Student: The target is a cytosolic protein from the bacterium Caldalkalibacillus thermarum, and the sequence may be only one domain of it. The binder is an antibody Fv, a VH paired with a VL.
Target sequence: MGWRDFLSNRVETSDTHPNENLKTRYYKTTQQQAMRFLKDLIEQDSRLRLLSYSEEHAEITAEYIKPKKAFMVISVIMVFPYRTAVDFTISTQTLWPTDWGFSRNQVQYFYRKLDGRFEFAGTGLGAQKG
Starting design, VH then VL: VH: QVQLQQPGTDLVKPGASVKLSCKASGYGLTATVIHWVKQRPGQGLEWIGNIHPKKGKVNQNEKFKNKATLTVDKSSSTAYMHLSSLTSEDSAVYYCAIIYKDPIYWGQGTTLTVSS VL: DIVMTQSQKFMSTSVGDRVSVTCKASQNIDNDVAWYQQKPGQSPKALIYSASIRASGVPDRFTGSGSGTDFTLTISDVQSEDLTEYFCEQHHSVPLTFGGGTKLEIK

Predicted structure:
């Protein structure tokens, strides 16, 4: 295992993620409403700087300035009428082989905010009953 | 303007395969899930499945698991549905559809005829 | 699979009338219902989302109602262009399923 593997500090949500807290969460809302809410959260957070906001690509990018330098991509895609999937990818730039749960904790922070604003429709396979 | 372009007709023989296309324009392909729907003449609509272009994830009706294969080509903004081992039961109009903002956008449909 | 039943295949009406198309789900699906209009030789057109939310550009004479298992599409002041076929659809769970359709015809 090379040094490059130890520099990779990354969390990505998915429908099949083995950690239940990192499964994709679905909400009964629109792409636009969820994206606006997330944009407002990022702009109100002094730890974060918004980098891009694209409804055309259903994507928000931001960077953490503190306490750690990290890059965040949020994907917001409406899969059925008023059923929207929100996904996170967070990568830290650190010399340590782990970010001590920082990326995971940030995903959970944002999902808690979404859960408080929008009706939760399910995680992973449960949201699609497939 | 959002458009989903599908070829109007296709005629194929039983036992063959066909690859139906759905070309998207007027929006970013990766911003939507692409659904596929079958409609036999004088009958209702059946959902075949969908494909998530950014992640490549496919959700499919179990009824079509061994019949249809869904793919996308991001570089050409085109979704594809491959239908195998064609029989007369596969003769139908096939639609692609997306949900982009509001409303749902449907392609014009491809009429597939399976005949000897 | 969730079965969506439109019990009337055909309904007769006149221009200017009020007509209601019904749809019944085989289990509770909350408000996860859409309504579509389909004219002969054309693709479906979305009318209603979430049981009651009118899609953009759809005239006010189309309204949707219901929740749980019983859903209704109501057309007030029926116009000649409304004399076509209507489908309900559920997206509560996969596979997505459609009603068998209801054709509105001139009386």
């Amino acid at each position: 295992m090379g040094w490059r593997d130890f520099l990779s500090n990354r969390v990505e949500t998915s429908d099949t993620h083995p950690n239940e807290n990192l499964k994709t969460r679905y909400y009964k809302t629109t792409q636009q409403q969820a994206m606006r809410f997330l944009k407002d959260l990022i702009e109100q957070d002094s730890r974060l700087r918004l980098l891009s906001y694209s409804e055309e690509h259903a994507e928000i990018t931001a960077e953490y300035i503190k306490p750690k330098k990290a890059f965040m991509v949020i994907s917001v895609i409406m899969v059925f009428p008023y059923r929207t999937a929100v996904d996170f990818t967070i990568s830290t730039q650190t010399l340590w082989p782990t970010d001590w749960g920082f990326s995971r904790n940030q995903v959970q922070y944002f999902y808690r905010k979404l859960d408080g604003r929008f009706e939760f429709a399910g995680t992973g396979l449960g949201a699609q009953k497939g | 303007q959002v458009q989903l372009q599908q070829p109007g007709t296709d005629l194929v023989k039983p036992g063959a395969s066909v690859k139906l296309s759905c070309k998207a324009s007027g929006y970013g392909l990766t911003a939507t899930v692409i659904h596929w729907v079958k409609q036999r003449p004088g009958q209702g609509l059946e959902w075949i499945g969908n494909i998530h272009p950014k992640k490549g994830k496919v959700n499919q009706n179990e009824k079509f698991k061994n019949k249809a294969t869904l793919t996308v080509d991001k570089s050409s903004s085109t979704a594809y549905m491959h239908l195998s081992s064609l029989t007369s039961e596969d003769s139908a109009v096939y639609y692609c559809a997306i949900i982009y903002k509001d409303p749902i956008y449907w392609g014009q449909g491809t009429t597939l005829t399976v005949s000897s | 699979d969730i079965v969506m039943t439109q019990s009337q295949k055909f309904m007769s009406t006149s221009v200017g009338d009020r007509v209601s198309v019904t749809c019944k789900a085989s289990q509770n699906i909350d408000n996860d219902v859409a309504w579509y209009q389909q004219k002969p030789g054309q693709s479906p057109k979305a009318l209603i989302y979430s049981a009651s939310i009118r899609a953009s550009g759809v005239p006010d004479r189309f309204t949707g109602s219901g929740s749980g298992t019983d859903f209704t599409l109501t057309i007030s002041d029926v116009q000649s262009e409304d004399l076509t076929e209507y489908f309900c659809e559920q997206h509560h769970s996969v596979p997505l399923t459609f009603g068998g359709g209801t054709k509105l015809e001139i009386k």
What does the target's site look like?

Tutor: It mixes grease and charge. Target strand residues I77, M78, V79 and F80, with P81 and Y82 after them, offer a largely hydrophobic stripe. Around it lie acids (D15, E55, E56, E59, D87) and bases (K28, R83). In the starting model, VH I99 and VL L96 rest on the stripe, VH K55 and K57 pair with D87 and D15, and VL D32 pairs with K28 and R83. Residues are numbered straight along each chain, not by an antibody scheme. All structures and outcomes here come from computation; none is a laboratory measurement.

Student: Trial 1 is VH I104→P, in CDR-H3. What was I104 doing?

Tutor: It only grazes target P81. The mutant comes out behind in the prediction, so the starting design stays the current lead. P104 has no lasting target contact, and nearby VH A31 no longer rests on H57. Proline's rigid ring may disturb the loop, though that is an inference.

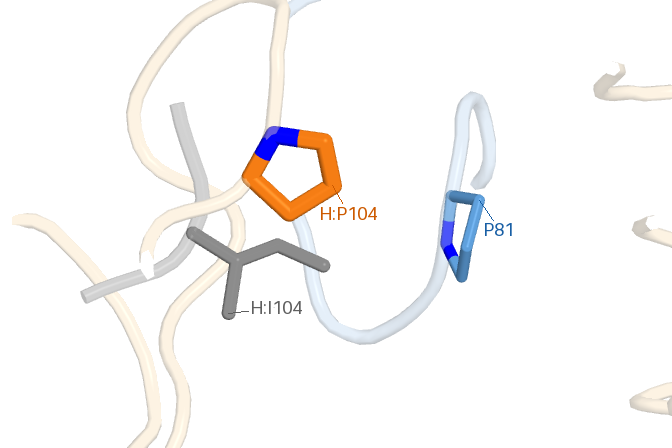
VH I104→P near target P81, with the old side chain gray, the new one orange and the target blue. The close-ups each come from a single predicted structure, whose polar contacts are dashed; the text goes by what most predictions agree on, which may be fewer bonds.

Student: Trial 2 joins three mutations: VH I99→L + VL D30→E + VL I53→N. What did the old residues touch?

Tutor: VH I99 (CDR-H3) sits on target M78, F80 and P81, VL D30 (CDR-L1) comes close to K28, and VL I53 (CDR-L2) lies against Y82. The modelled interface is essentially unchanged, and the lead stays. L99 keeps all three of its contacts and E30 gains a salt bridge with K28, while N53 loses Y82. Gains and losses may offset each other, but the trial can't separate them.

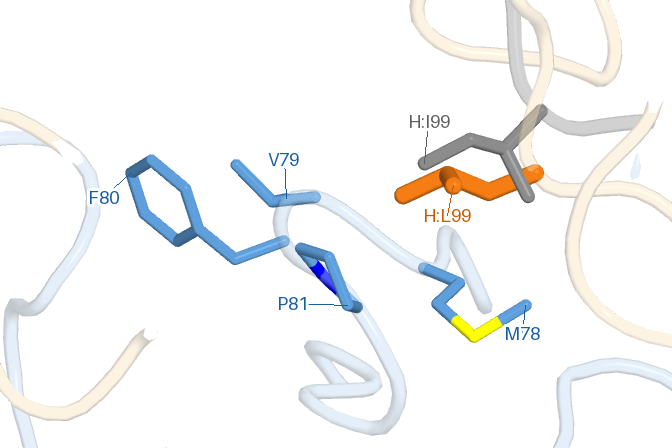
VH I99→L beside target M78, V79, F80 and P81.

Student: Trial 3 is VH G28→P, in CDR-H1. Does G28 reach the target?

Tutor: Only just, at E56. The mutant outperforms the lead in silico and becomes the current lead. P28 now covers E56 and H57, and VH Y100 gains an H-bond to the backbone of E56. Glycine has no side chain to offer, so the added nonpolar surface probably helps.

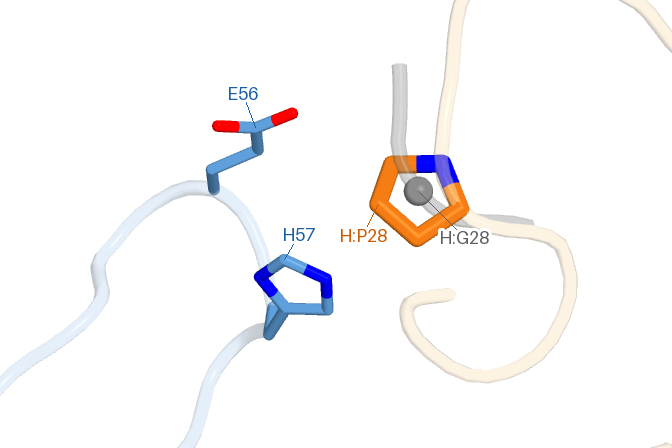
VH G28→P beside target E56 and H57.

Student: Trial 4 is VH V33→G + VH Y100→F + VL V94→G. What is at stake?

Tutor: VH V33 (CDR-H1) contacts target V79, VH Y100 (CDR-H3) holds its H-bond to the backbone of E56, and VL V94 (CDR-L3) touches L125 and G126. The trio is predicted to destabilize the complex severely, and the lead stays. The model no longer places the binder reliably, so there are no new contacts to read. Two side chains and a hydroxyl are lost together, and none can be blamed alone.

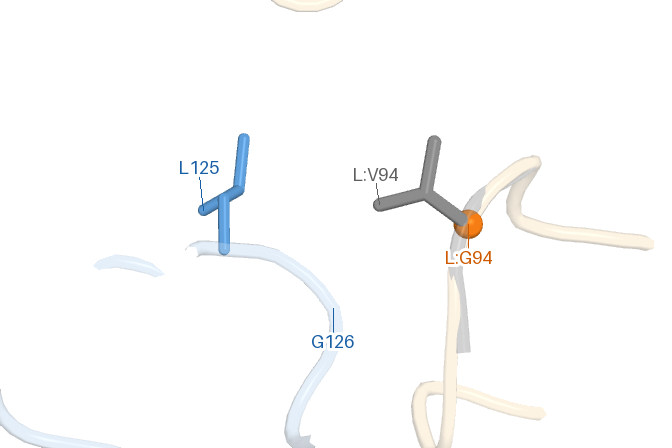
VL V94→G laid onto the earlier design's pose, near target L125 and G126.

Student: Trial 5 is VH K54→R, in CDR-H2. Both are positively charged, so what does K54 do?

Tutor: It forms a salt bridge with target E59. The arginine version underperforms in silico, and the lead keeps K54. R54 H-bonds to S75 and to the backbone of H57 instead of pairing with E59, and Y100 loses its H-bond to E56. Arginine's bulkier head group may fit less well here.

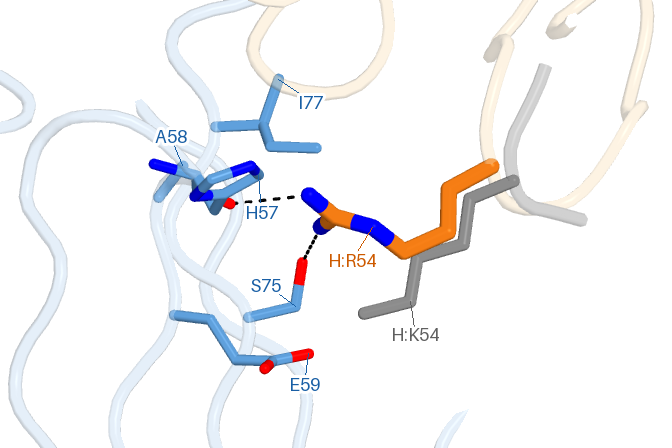
VH K54→R among target H57, A58, E59, S75 and I77.

Student: Trial 6 is at the same position, VH K54→A. Now the charge goes entirely?

Tutor: Yes, and the salt bridge with target E59 goes with it. Even so, the prediction barely moves, and K54 stays in the lead. A54 makes no lasting contact. The E59 salt bridge therefore seems dispensable, and its loss alone is a poor explanation for the arginine result.

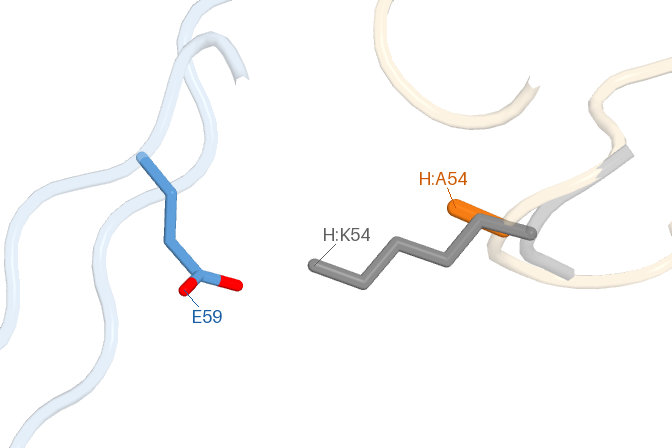
VH K54→A near target E59.

Student: Trial 7 is VL H91→M, in CDR-L3. What does H91 hold?

Tutor: It lies against target F80 and P81, and its backbone H-bonds to R83. With methionine, the modelled interface deteriorates, so H91 stays. M91 keeps only P81, and VL V94 loses L125. Methionine lacks histidine's aromatic ring, which may matter beside F80.

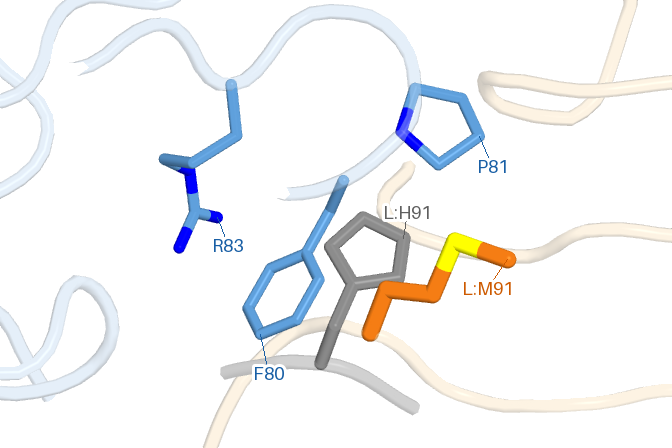
VL H91→M near target F80, P81 and R83.

Student: Trial 8 is VH L29→F, in CDR-H1. Does L29 touch the target at all?

Tutor: No, and neither does its replacement. Still, the mutant comes out behind in the prediction, and the lead is unchanged. The losses are elsewhere: VH N59 leaves target L125, and Y100 loses its H-bond to E56. A larger ring may be disturbing the binder's own packing.

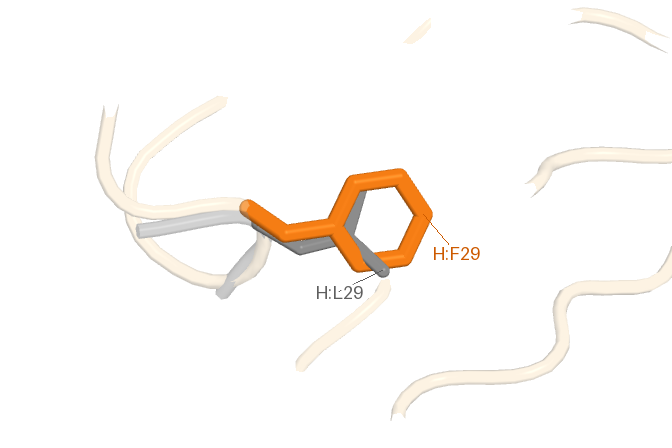
VH L29→F, with no target residue close enough to be drawn.

Student: Trial 9 returns to CDR-H3 with VH I104→L. Is it a gentler swap than proline?

Tutor: In chemistry, yes: size and greasiness are nearly the same, and I104 makes only slight contact with target P81. Yet leucine also underperforms in silico, and I104 stays. L104 grazes P81 just as before, while I99 trades P81 for V79 and Y100 loses its H-bond to E56. Side-chain shape may matter here, but the direct contact doesn't show why.

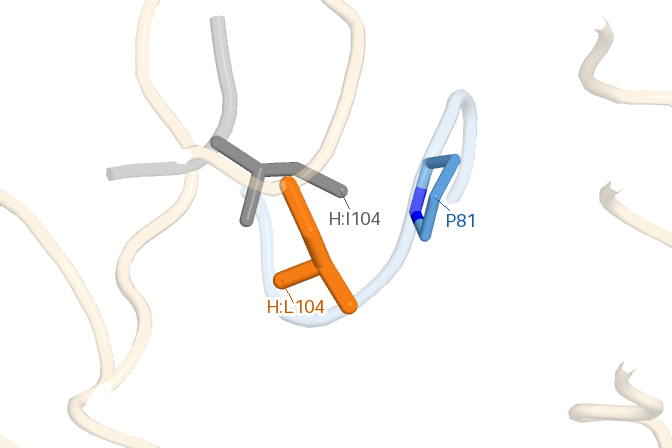
VH I104→L near target P81.

Student: Trial 10 is VH A31→T, in CDR-H1. What surrounds A31?

Tutor: It rests against target H57. Threonine is predicted to destabilize the complex strongly, and the lead keeps A31. The model gives no dependable placement, so the new contacts can't be read. Threonine is larger and branched, so crowding is a plausible cause.

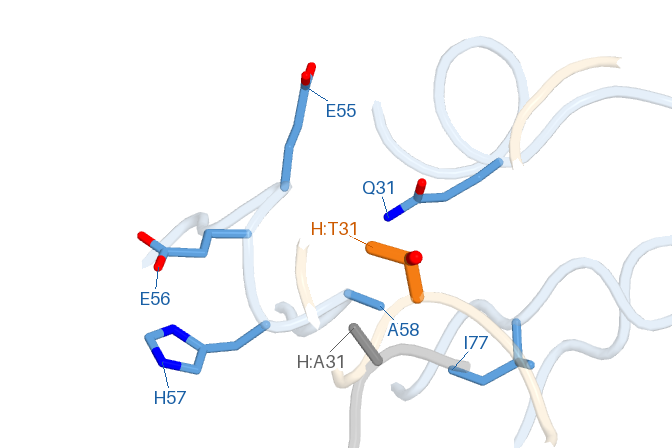
VH A31→T among target Q31, E55, E56, H57, A58 and I77.

Student: Trial 11 is VL Y49→R, a framework position. What would be given up?

Tutor: Y49 touches target P81 and Y82. The arginine version comes out ahead in the prediction and becomes the current lead, alongside P28. R49 keeps Y82 but drops P81; VL I53 also leaves Y82, and V94 leaves L125. With fewer contacts listed, the contacts don't explain the gain.

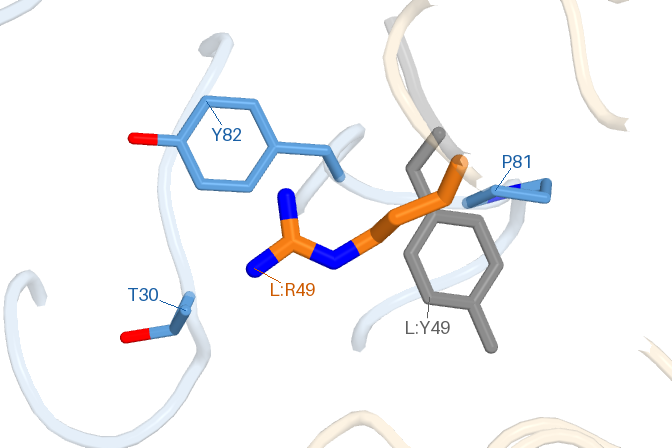
VL Y49→R near target T30, P81 and Y82.

Student: Trial 12 changes VH P28→L + H52→F + K101→Q. What do the three do beforehand?

Tutor: P28 (CDR-H1) covers target E56 and H57. H52 (CDR-H2) lightly meets D15 and V79, and K101 (CDR-H3) lightly meets Q31, E55 and E56. Together the mutations are predicted to stabilize the complex, and all three enter the current lead. L28 keeps H57, F52 settles on V79, and the backbone of Q101 H-bonds to Q31. A greasy ring suits V79, but the credit is shared.

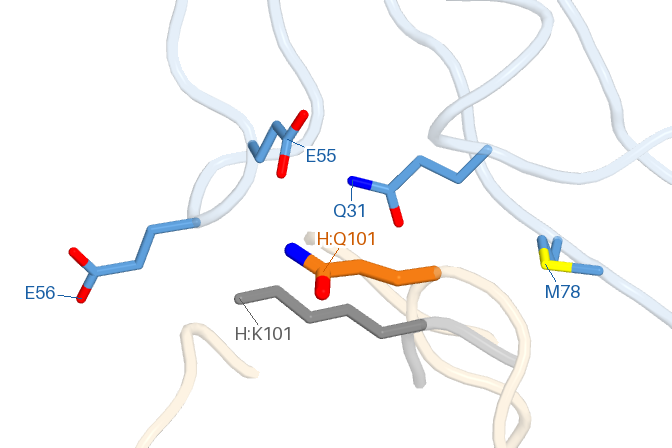
VH K101→Q near target Q31, E55, E56 and M78.

Student: Trial 13 is VH K57→I + I99→M + Y100→I. Which contacts are exposed?

Tutor: K57 (CDR-H2) forms a salt bridge with target D15, I99 lies on M78, F80 and P81, and Y100 H-bonds to the backbone of E56. The modelled interface deteriorates sharply, and the lead stays. The binder shifts on the target: I57 moves to G126, M99 keeps only P81, and I100 makes only slight contact. Losing a positive charge beside D15 may hurt, but the three effects are inseparable.

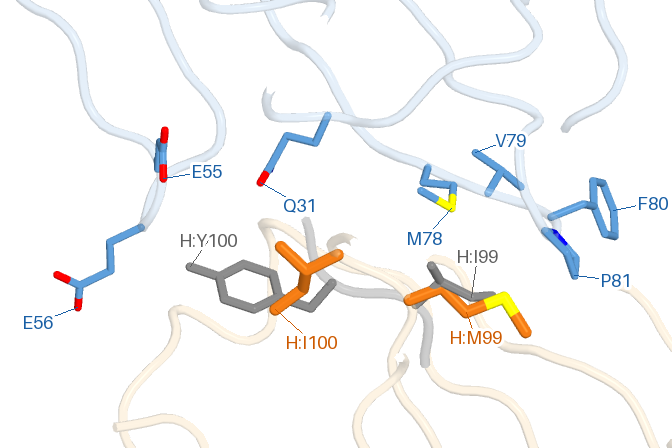
VH I99→M and Y100→I among target Q31, E55, E56, M78, V79, F80 and P81.

Student: Trial 14 reverses an earlier step, VL R49→Y, now with the newer VH mutations present. What does R49 touch?

Tutor: Target Y82. Going back to tyrosine falls far behind in the prediction, so R49 stays. Y49 recovers P81, and I53 returns to Y82, but VL D30 loses its salt bridge with K28 and VH D102 leaves T30. Both trials at this position favor arginine, though its own contacts don't show why.

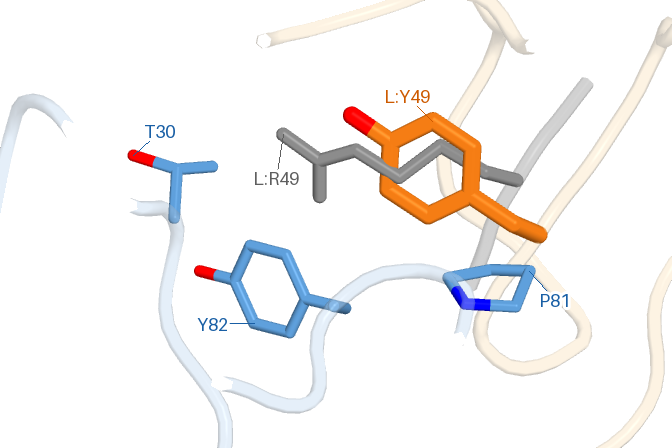
VL R49→Y near target T30, P81 and Y82.

Student: Trial 15 is VH A31→S. How does it compare with the alanine?

Tutor: A31 rests on target H57. Serine performs on a par with it in silico, and the lead keeps A31. S31 stays on H57 and adds H-bonds to the backbone of E56 and H57, with no predicted benefit. Serine is smaller than threonine, which fits the idea that this spot has little room.

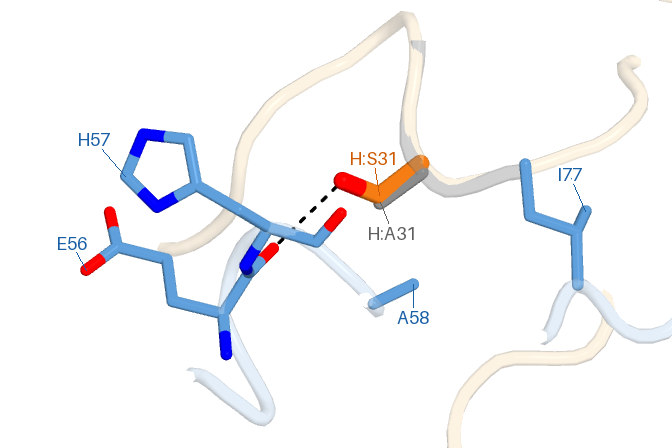
VH A31→S among target E56, H57, A58 and I77.

Student: Trial 16 is VH T32→V, also in CDR-H1. Does T32 matter to the target?

Tutor: It makes only slight contact with I77. Valine outperforms it in silico and joins the current lead. V32's contact with I77 is just as slight. A nonpolar side chain may be more at home there than a hydroxyl, but the contacts don't demonstrate it.

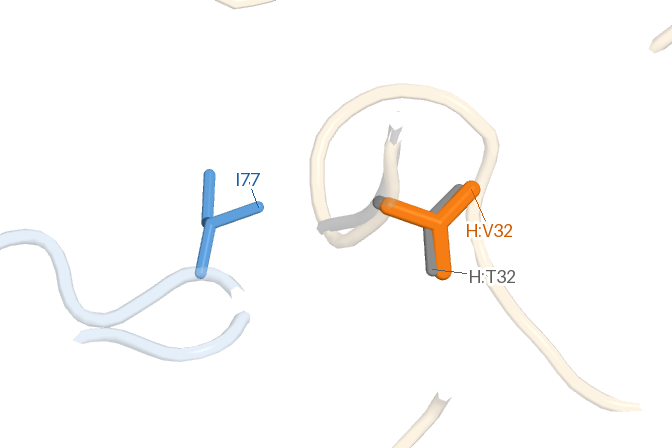
VH T32→V near target I77.

Student: Which design leads overall, and what does it carry?

Tutor: The one from trial 16, with VH G28→L + T32→V + H52→F + K101→Q and VL Y49→R relative to the start. It comes out far ahead of the starting design in the prediction.
Final design, VH then VL: VH: QVQLQQPGTDLVKPGASVKLSCKASGYLLTAVVIHWVKQRPGQGLEWIGNIFPKKGKVNQNEKFKNKATLTVDKSSSTAYMHLSSLTSEDSAVYYCAIIYQDPIYWGQGTTLTVSS VL: DIVMTQSQKFMSTSVGDRVSVTCKASQNIDNDVAWYQQKPGQSPKALIRSASIRASGVPDRFTGSGSGTDFTLTISDVQSEDLTEYFCEQHHSVPLTFGGGTKLEIK

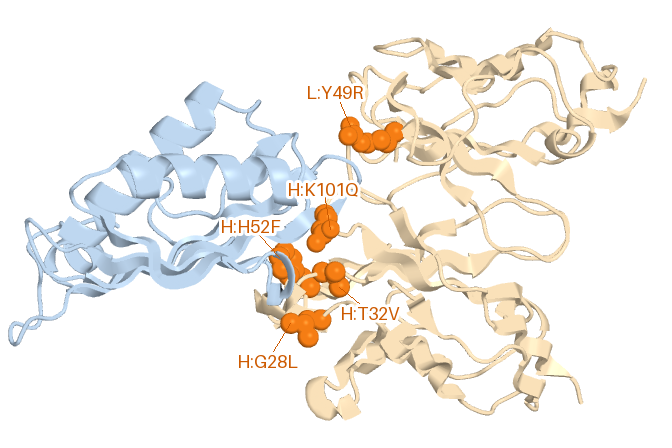
The whole final complex, with the target pale blue, the binder pale orange and the side chains that differ from the start as orange spheres.

Student: So what does this target want from a binder?

Tutor: The predictions favor nonpolar side chains facing the stripe: VH I99 on M78, F80 and P81, V33 on V79, and F52 on I77 and V79. F52 arrived with two other mutations, so its own share is unknown. VH 28 favors a nonpolar residue over glycine near H57; proline shows this alone, leucine only in company. VH 31 should stay small, since alanine and serine do equally well and threonine fails badly.

Charges should oppose the target's: VH K55 and K57 face D15 and D87, and VL D30 and D32 face K28 and R83. These pairings are seen in the model, but no trial isolates them. VH K54 can become alanine at no predicted cost, yet arginine is worse, so a salt bridge isn't automatically valuable.

VL 49 favors arginine over tyrosine and VL 91 histidine over methionine. VH 32 favors valine over threonine. VH L29 and I104 are best left alone, despite touching the target little or not at all. The Y100 H-bond to E56 disappears in several weaker variants, but it is also missing from the final model's main contacts, so it is no firm requirement. Above all, the predictions warn against stripping several contact residues at once, and against judging a mutation by its contact list alone.